Substitutions in a minibinder against an HNH nuclease domain-containing protein

The target was an HNH nuclease domain-containing protein, possibly a single domain of it.

Target sequence: MEKHTKVYTEYFPSHSGFYHCEICHCQATEIHHIIRRSEFGSKTKDQQDKIENLIALCRTCHEKAHANIFTKEFLTETHQKTMKIYES

Starting binder sequence: NKEIKRVKRKIKKKKDKAYDAMDESENAYDAGDYDRAERARERVSELFEEVGELLNLLEKLEKQ

The two are predicted to dock like this:
């Protein structure tokens, strides 16, 4: 299991053994970096695998994020809502 | 505070309903009932929006 996937799953324990896409709520297939690892500078490199930068996505939404149909701003706002809901 | 407790209970009930709808969506998808799966996902989205609104209300109540 990749390091960033462990970060996500330890922060958000699954409800029924499944992780759900934060956008469409079907089963997630990927833990996606909102800001890609190559976009971090030397001063912010340690932030790439923090929970604030990791969003669970299904295959379709992951493809839309790669195509910039879902922007980084949208992904960040969506994930902030998810964090508020799960932490409540 | 009674109102804060009531809002927290509403949040919990809506989150539980959203998780149930997530389970329903997965079961429907596995059974090939894609219309039912989509309707269940729409309920999840609506319930989480309501939870977000209640979280905003709770924040205001706790700052009084």
């Amino acid at each position: 299991m990749e390091k960033h996937t462990k970060v996500y799953t330890e922060y958000f324990p699954s409800h029924s053994g499944f992780y759900h896409c934060e956008i469409c709520h079907c089963q997630a297939t990927e833990i996606h970096h909102i800001i890609r690892r190559s976009e971090f500078g030397s001063k912010t490199k340690d932030q790439q695998d923090k929970i604030e930068n990791l969003i669970a996505l299904c295959r379709t939404c992951h493809e839309k994020a790669h195509a910039n149909i879902f922007t980084k701003e949208f992904l960040t706002e969506t994930h902030q809502k998810t964090m508020k809901i799960y932490e409540s | 505070n009674k109102e804060i407790k009531r809002v927290k209970r509403k949040i919990k009930k809506k989150k539980d309903k959203a998780y149930d709808a997530m389970d329903e969506s997965e079961n429907a998808y596995d059974a090939g009932d894609y219309d039912r799966a989509e309707r269940a996902r729409e309920r999840v989205s609506e319930l989480f929006e309501e939870v977000g609104e209640l979280l905003n209300l709770l924040e205001k109540l706790e700052k009084q």

All structures and effects on binding described here were computed predictions, plausible guesses rather than measurements.

Modeling suggested that, upon substitution of I to L at position 11 and F to L at position 48, the binder retained its affinity. Position 11 only grazed target S88 either way. On the second helix, F48 had rested against target H25 and I85, whereas L48 reached only I85. Binder Y19 also lost its contact with target H15, and binder E26 its hydrogen bond to target H20. The starting sequence remained the working design.

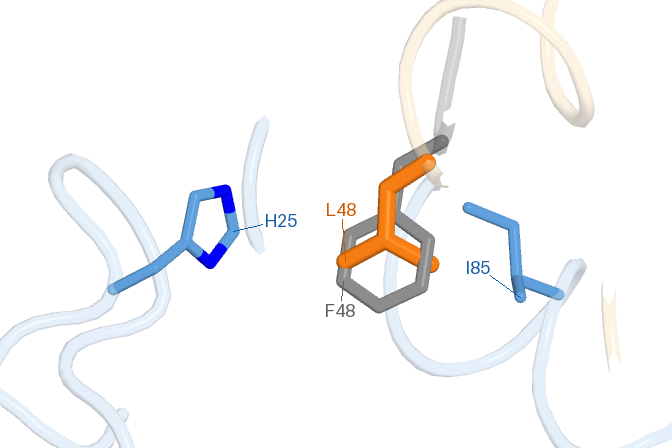
F to L at position 48 beside target H25 and I85, with the old side chain gray, the new one orange and target residues blue. These views use one predicted model apiece and draw its polar contacts as dashes; only those that persist from model to model count as bonds in the text.

Y to L at position 19, compared with the working design, produced looser predicted binding. The tyrosine, on the first helix, had lain against target H15, and the leucine variant could not be placed reliably. A flat aromatic ring may suit that histidine better than a branched side chain.

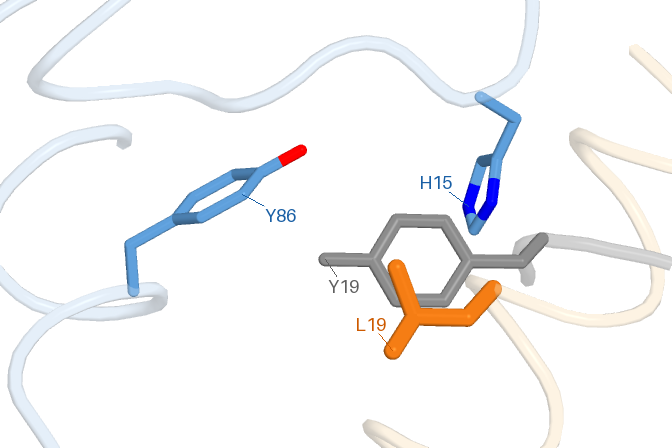
Y to L at position 19, with target H15 and Y86.

Binding was evaluated for D to N at position 23 with F to L at position 48, which neither helped nor hurt in the prediction. Binder N23 lacked the hydrogen bond from D23 to target S16, and L48 again kept target I85 but not H25. The contact of binder Y19 with target H15 and the bond from binder E26 to target H20 vanished too. These losses had little apparent cost, but the variant was not kept.

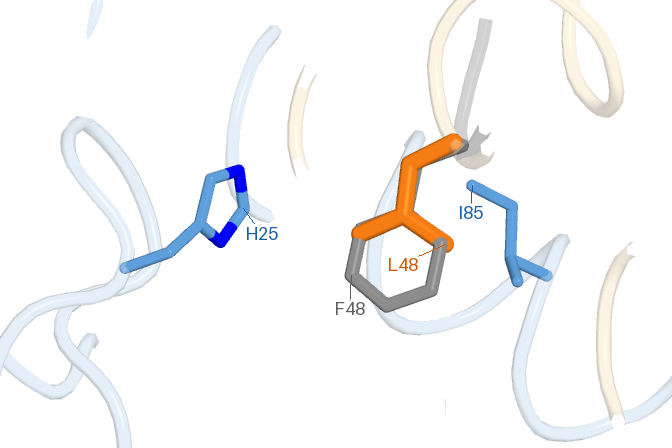
F to L at position 48, with target H25 and I85.

Y to F at position 19 came with N to R at position 27, and modeled binding was probably tighter than in the working design. Without its hydroxyl, the ring at 19 lay against target Y86 instead of H15, and binder E26 added packing against target H20. Position 27 had no lasting contact either way, which points toward the phenylalanine, although neither substitution was tested alone. Both were carried forward.

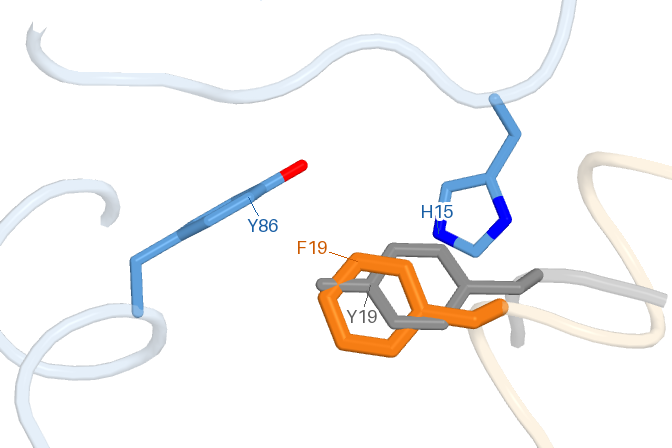
Y to F at position 19, with target H15 and Y86.

With E to Y at position 26 and V to W at position 51, the predicted association seemed to deteriorate sharply. Binder E26 had hydrogen bonded to target S16 and H20 and touched F18, while binder V51 had sat against target I85. No dependable complex emerged, perhaps because one or both large rings did not fit.

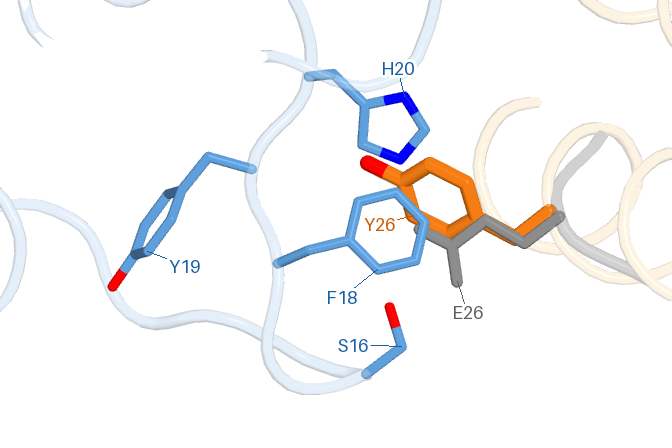
E to Y at position 26, laid onto the earlier design's pose, with target S16, F18, Y19 and H20.

Modeling suggested that, upon substitution of V to R at position 44 and L to Y at position 55, the binder lost much of its affinity. On the second helix, V44 had covered target H25, and L55 had met target K84, I85 and S88. The variant's placement was uncertain. Either a long charged side chain or a bulky ring could have disrupted this packing.

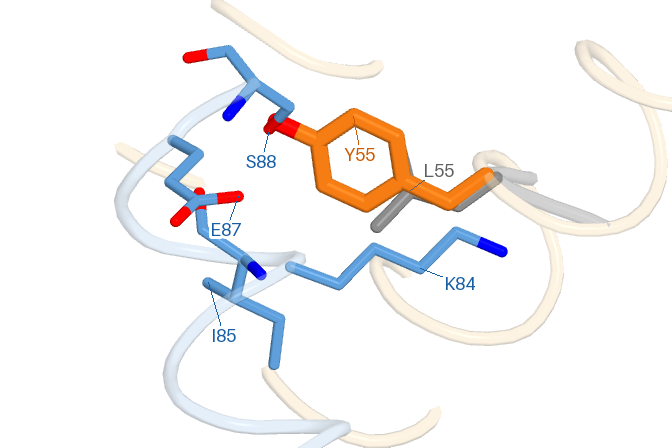
L to Y at position 55, laid onto the earlier design's pose, with target K84, I85, E87 and S88.

D to Q at position 30, compared with the working design, produced tighter predicted binding and was adopted. This first-helix position had no stable target contact before or after, and binder E26 lost its hold on target H20. The substitution removed a negative charge, but the contacts did not explain the gain.

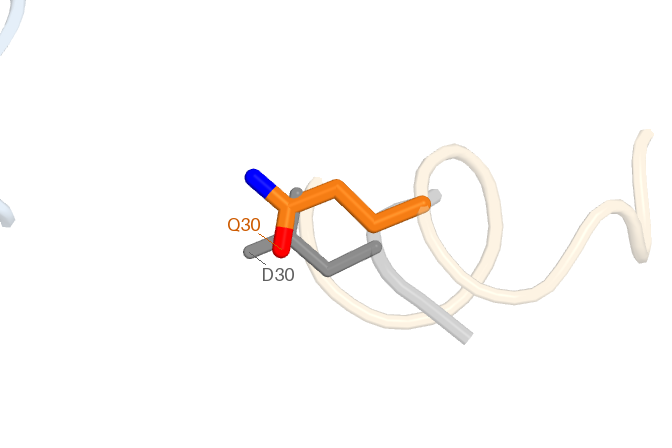
D to Q at position 30, with no target residue close enough to draw.

Binding was evaluated for F to V at position 48, which was predicted to hurt it badly. With the ring that had met target H25 and I85 gone, the binder found no convincing position. Since leucine had been tolerated here, valine may have been too short to reach target I85, or its branching near the backbone may have suited the helix poorly.

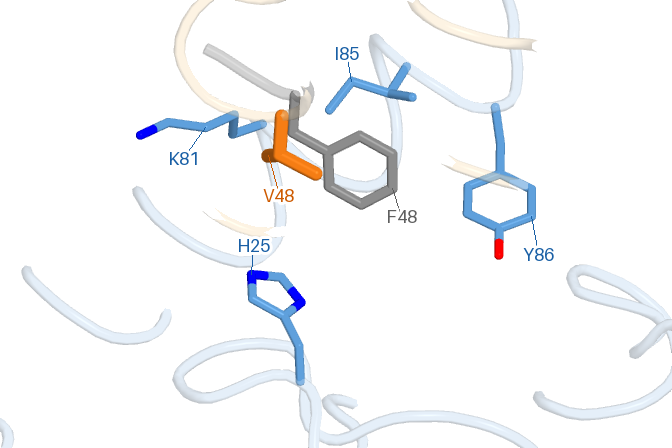
F to V at position 48, with target H25, K81, I85 and Y86.

For L to T at position 55, modeled binding was probably far looser than in the working design. Leucine had fitted against target K84, I85 and S88, and the threonine variant gave no trustworthy arrangement. A shorter, partly polar side chain presumably covered that surface poorly.

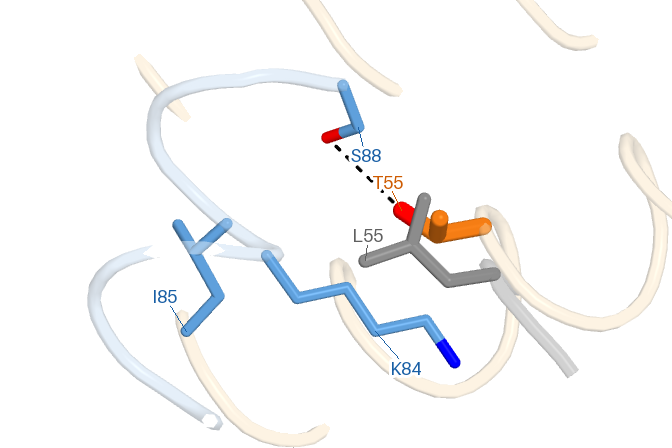
L to T at position 55, with target K84, I85 and S88.

With L to S at position 55, the predicted association also seemed to deteriorate greatly, and the binder's position was again unresolved. Serine is smaller still and would offer almost no nonpolar surface to target I85 or the hydrocarbon stem of target K84.

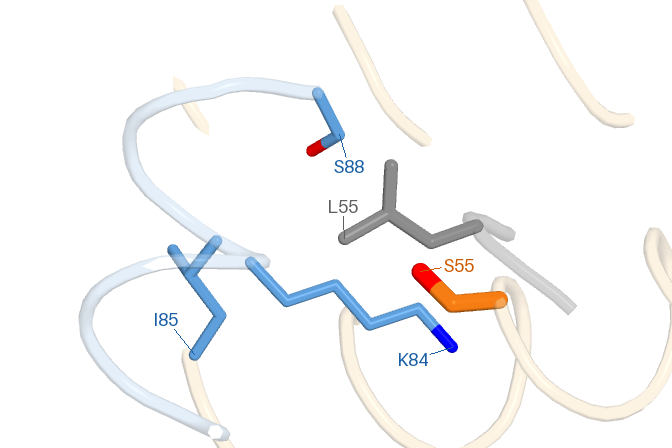
L to S at position 55, with target K84, I85 and S88.

Modeling suggested that, upon substitution of K to R at position 13 and E to G at position 26, the binder gained affinity. Position 13 made no persistent target contact. G26 gave up the glutamate's hydrogen bond to target S16 and only brushed F18. However, binder M22 gained packing against target H15 and a backbone hydrogen bond to target H20, and binder D23 bonded to the backbone of target S16. Removing the side chain may have let the first helix settle closer, though its effect was not isolated. Both substitutions entered the working design.

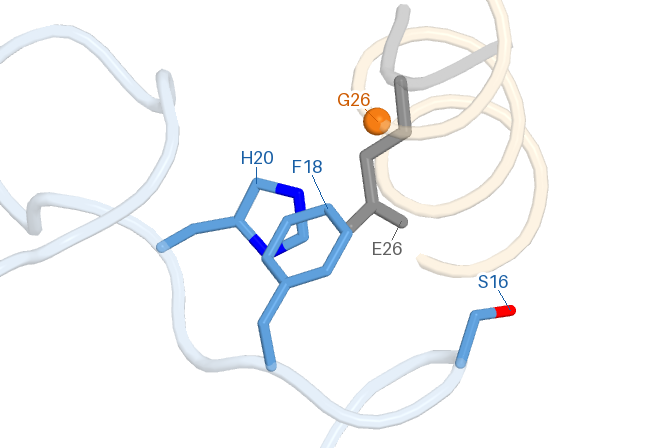
E to G at position 26, with target S16, F18 and H20.

K to R at position 15 with F to A at position 19, compared with the working design, produced much looser predicted binding and no reliable complex. Binder K15 had lain against target I85 and hydrogen bonded to the I85 and S88 backbone and the S88 side chain. Binder F19 had by now spanned target H15 and Y86. Alanine could hardly replace that ring, and arginine's broader tip may not have reproduced the lysine's bonds.

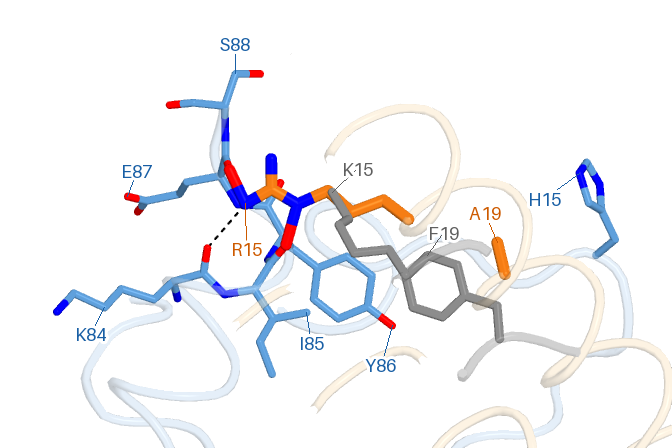
K to R at position 15 and F to A at position 19, with target H15 and K84 through S88.

Binding was evaluated for L to D at position 55, which hurt it severely in the prediction. The variant had no well-defined placement. Although aspartate might in principle pair with target K84, a short charged group was probably a poor replacement for leucine's nonpolar packing.

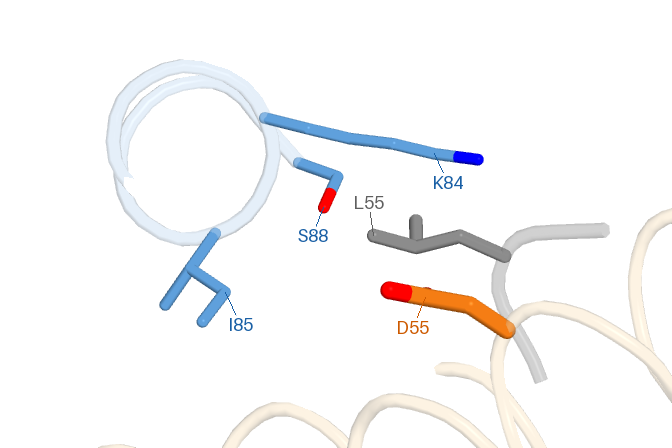
L to D at position 55, with target K84, I85 and S88.

V to A at position 44 came with L to V at position 55, and modeled binding was probably far looser. Binder A44 no longer held target H25, and V55 kept only target K84. Binder K15 lost a bond to target S88, and binder F19 and M22 slipped off target H15. New contacts from binder R41 to the target C24 backbone and from binder E59 to target K84 apparently could not offset the smaller side chains.

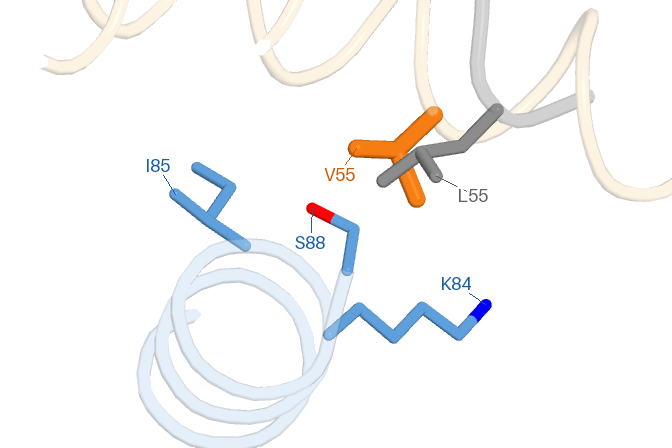
L to V at position 55, with target K84, I85 and S88.

With G to I at position 52, the predicted association seemed to improve greatly. Glycine had made no consistent contact, whereas isoleucine reached from the second helix to target K81 and I85, plausibly filling a gap with nonpolar surface. Binder L55 lost its contact with target I85, and binder M22 its backbone bond to target H20. This variant became the working design.

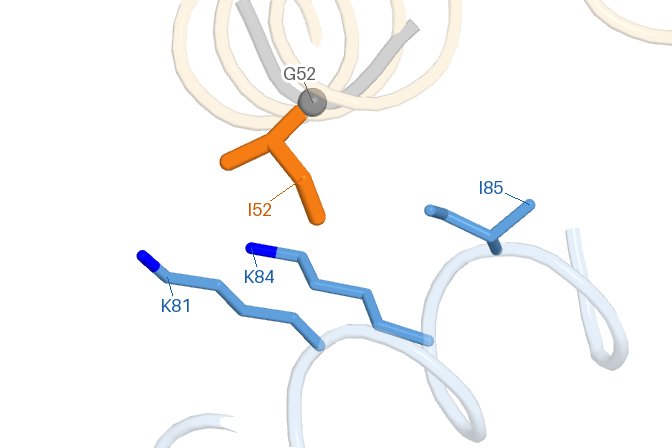
G to I at position 52, with target K81, K84 and I85.

Modeling suggested that, upon substitution of M to Y at position 22, the binder lost a great deal of affinity. Methionine had lain against target H15 and H20, whereas tyrosine met target Y19 and H20 and hydrogen bonded to the latter. Binder S25 newly reached target H20, and binder Y29 reached target F18 and Q27. However, binder K15 lost its packing with target I85, binder F19 left target H15, and binder D23 released the target S16 backbone. The rigid ring may have pushed the first helix into a poorer fit despite the added contacts.

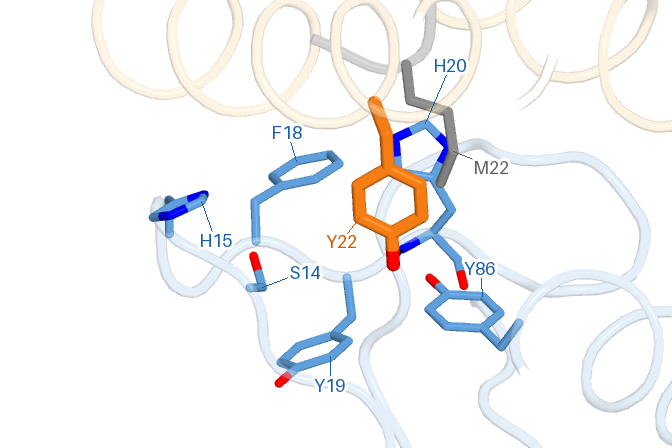
M to Y at position 22, with target S14, H15, F18, Y19, H20 and Y86.

G to E at position 26 with E to H at position 59, compared with the working design, produced looser predicted binding. Binder E26 regained target F18, and binder F19 and D23 formed hydrogen bonds to target H15, but D23 lost the target S16 backbone. Binder H59 lacked the glutamate's salt bridge to target K84, and binder N56 lost its bond to that lysine too. Either substitution could have been responsible.

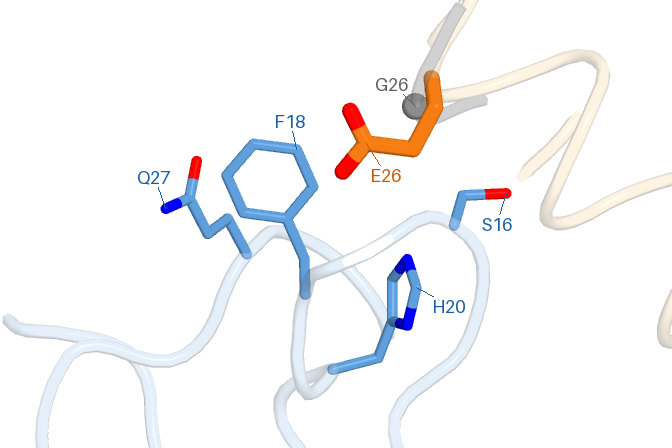
G to E at position 26, with target S16, F18, H20 and Q27.

Binding was evaluated for K to R at position 5, which was predicted neither to help nor to hurt. The exchange preserved a positive charge early in the first helix, where neither residue engaged the target. It was not retained.

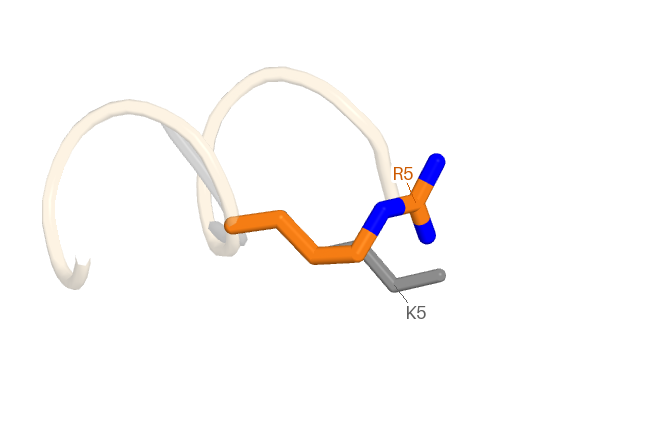
K to R at position 5, with no target residue close enough to draw.

For F to Y at position 19 with G to Q at position 26, modeled binding was probably looser than in the working design. Binder Y19 kept target H15 but lost Y86, and binder Q26 rested against target F18. Binder D23 lost its bond to the target S16 backbone, as it had when glutamate returned to 26. That hinted at crowding by a side chain there, although the added hydroxyl at 19 may also have mattered.

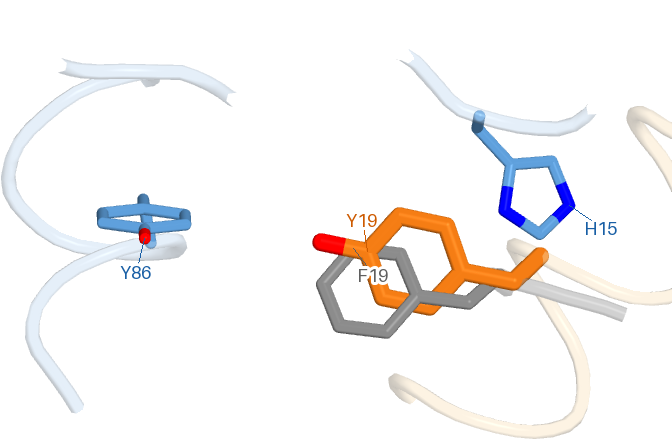
F to Y at position 19, with target H15 and Y86.

The best design overall carried R13, F19, G26, R27, Q30 and I52. It had a confidently modeled interface and was predicted to bind far better than the starting binder.

Final binder sequence: NKEIKRVKRKIKRKKDKAFDAMDESGRAYQAGDYDRAERARERVSELFEEVIELLNLLEKLEKQ

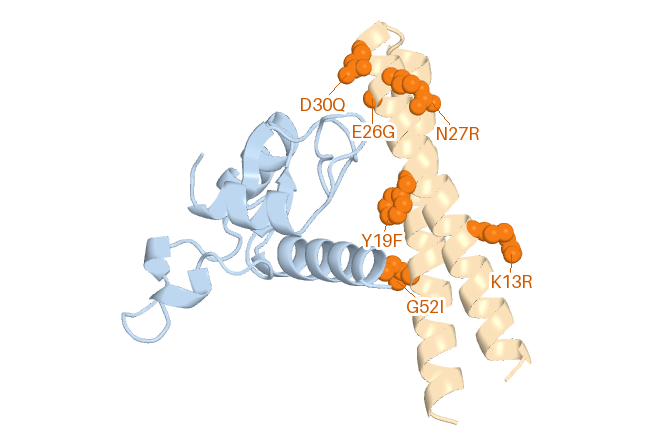
The whole final complex, with the target pale blue, the binder pale orange and side chains that differ from the start as orange spheres.

The predictions favored a nonpolar face on the binder's second helix, with V44 and F48 against target H25, and F48, V51, I52 and L55 along the target helix around I85. Isoleucine at 52 gave the largest predicted gain. Position 48 tolerated leucine but not valine, and every variant that replaced L55 fared much worse. At the edges, binder R41 lay against target H25 and C26, while polar N56 and acidic E59 engaged target K84.

On the first helix, the predictions favored lysine at 15 bonding to the target's C-terminal end, phenylalanine at 19 against target H15 and Y86, flexible methionine at 22 against target H15 and H20, and probably glycine at 26, leaving binder D23 room to bond with the target S16 backbone. Glutamine at 30 was favored for no evident structural reason. The predictions argued against short or polar residues at 55, leucine at 19 and tyrosine at 22 and, less certainly because they came only in pairs, against bulkier side chains at 26, 44 and 51.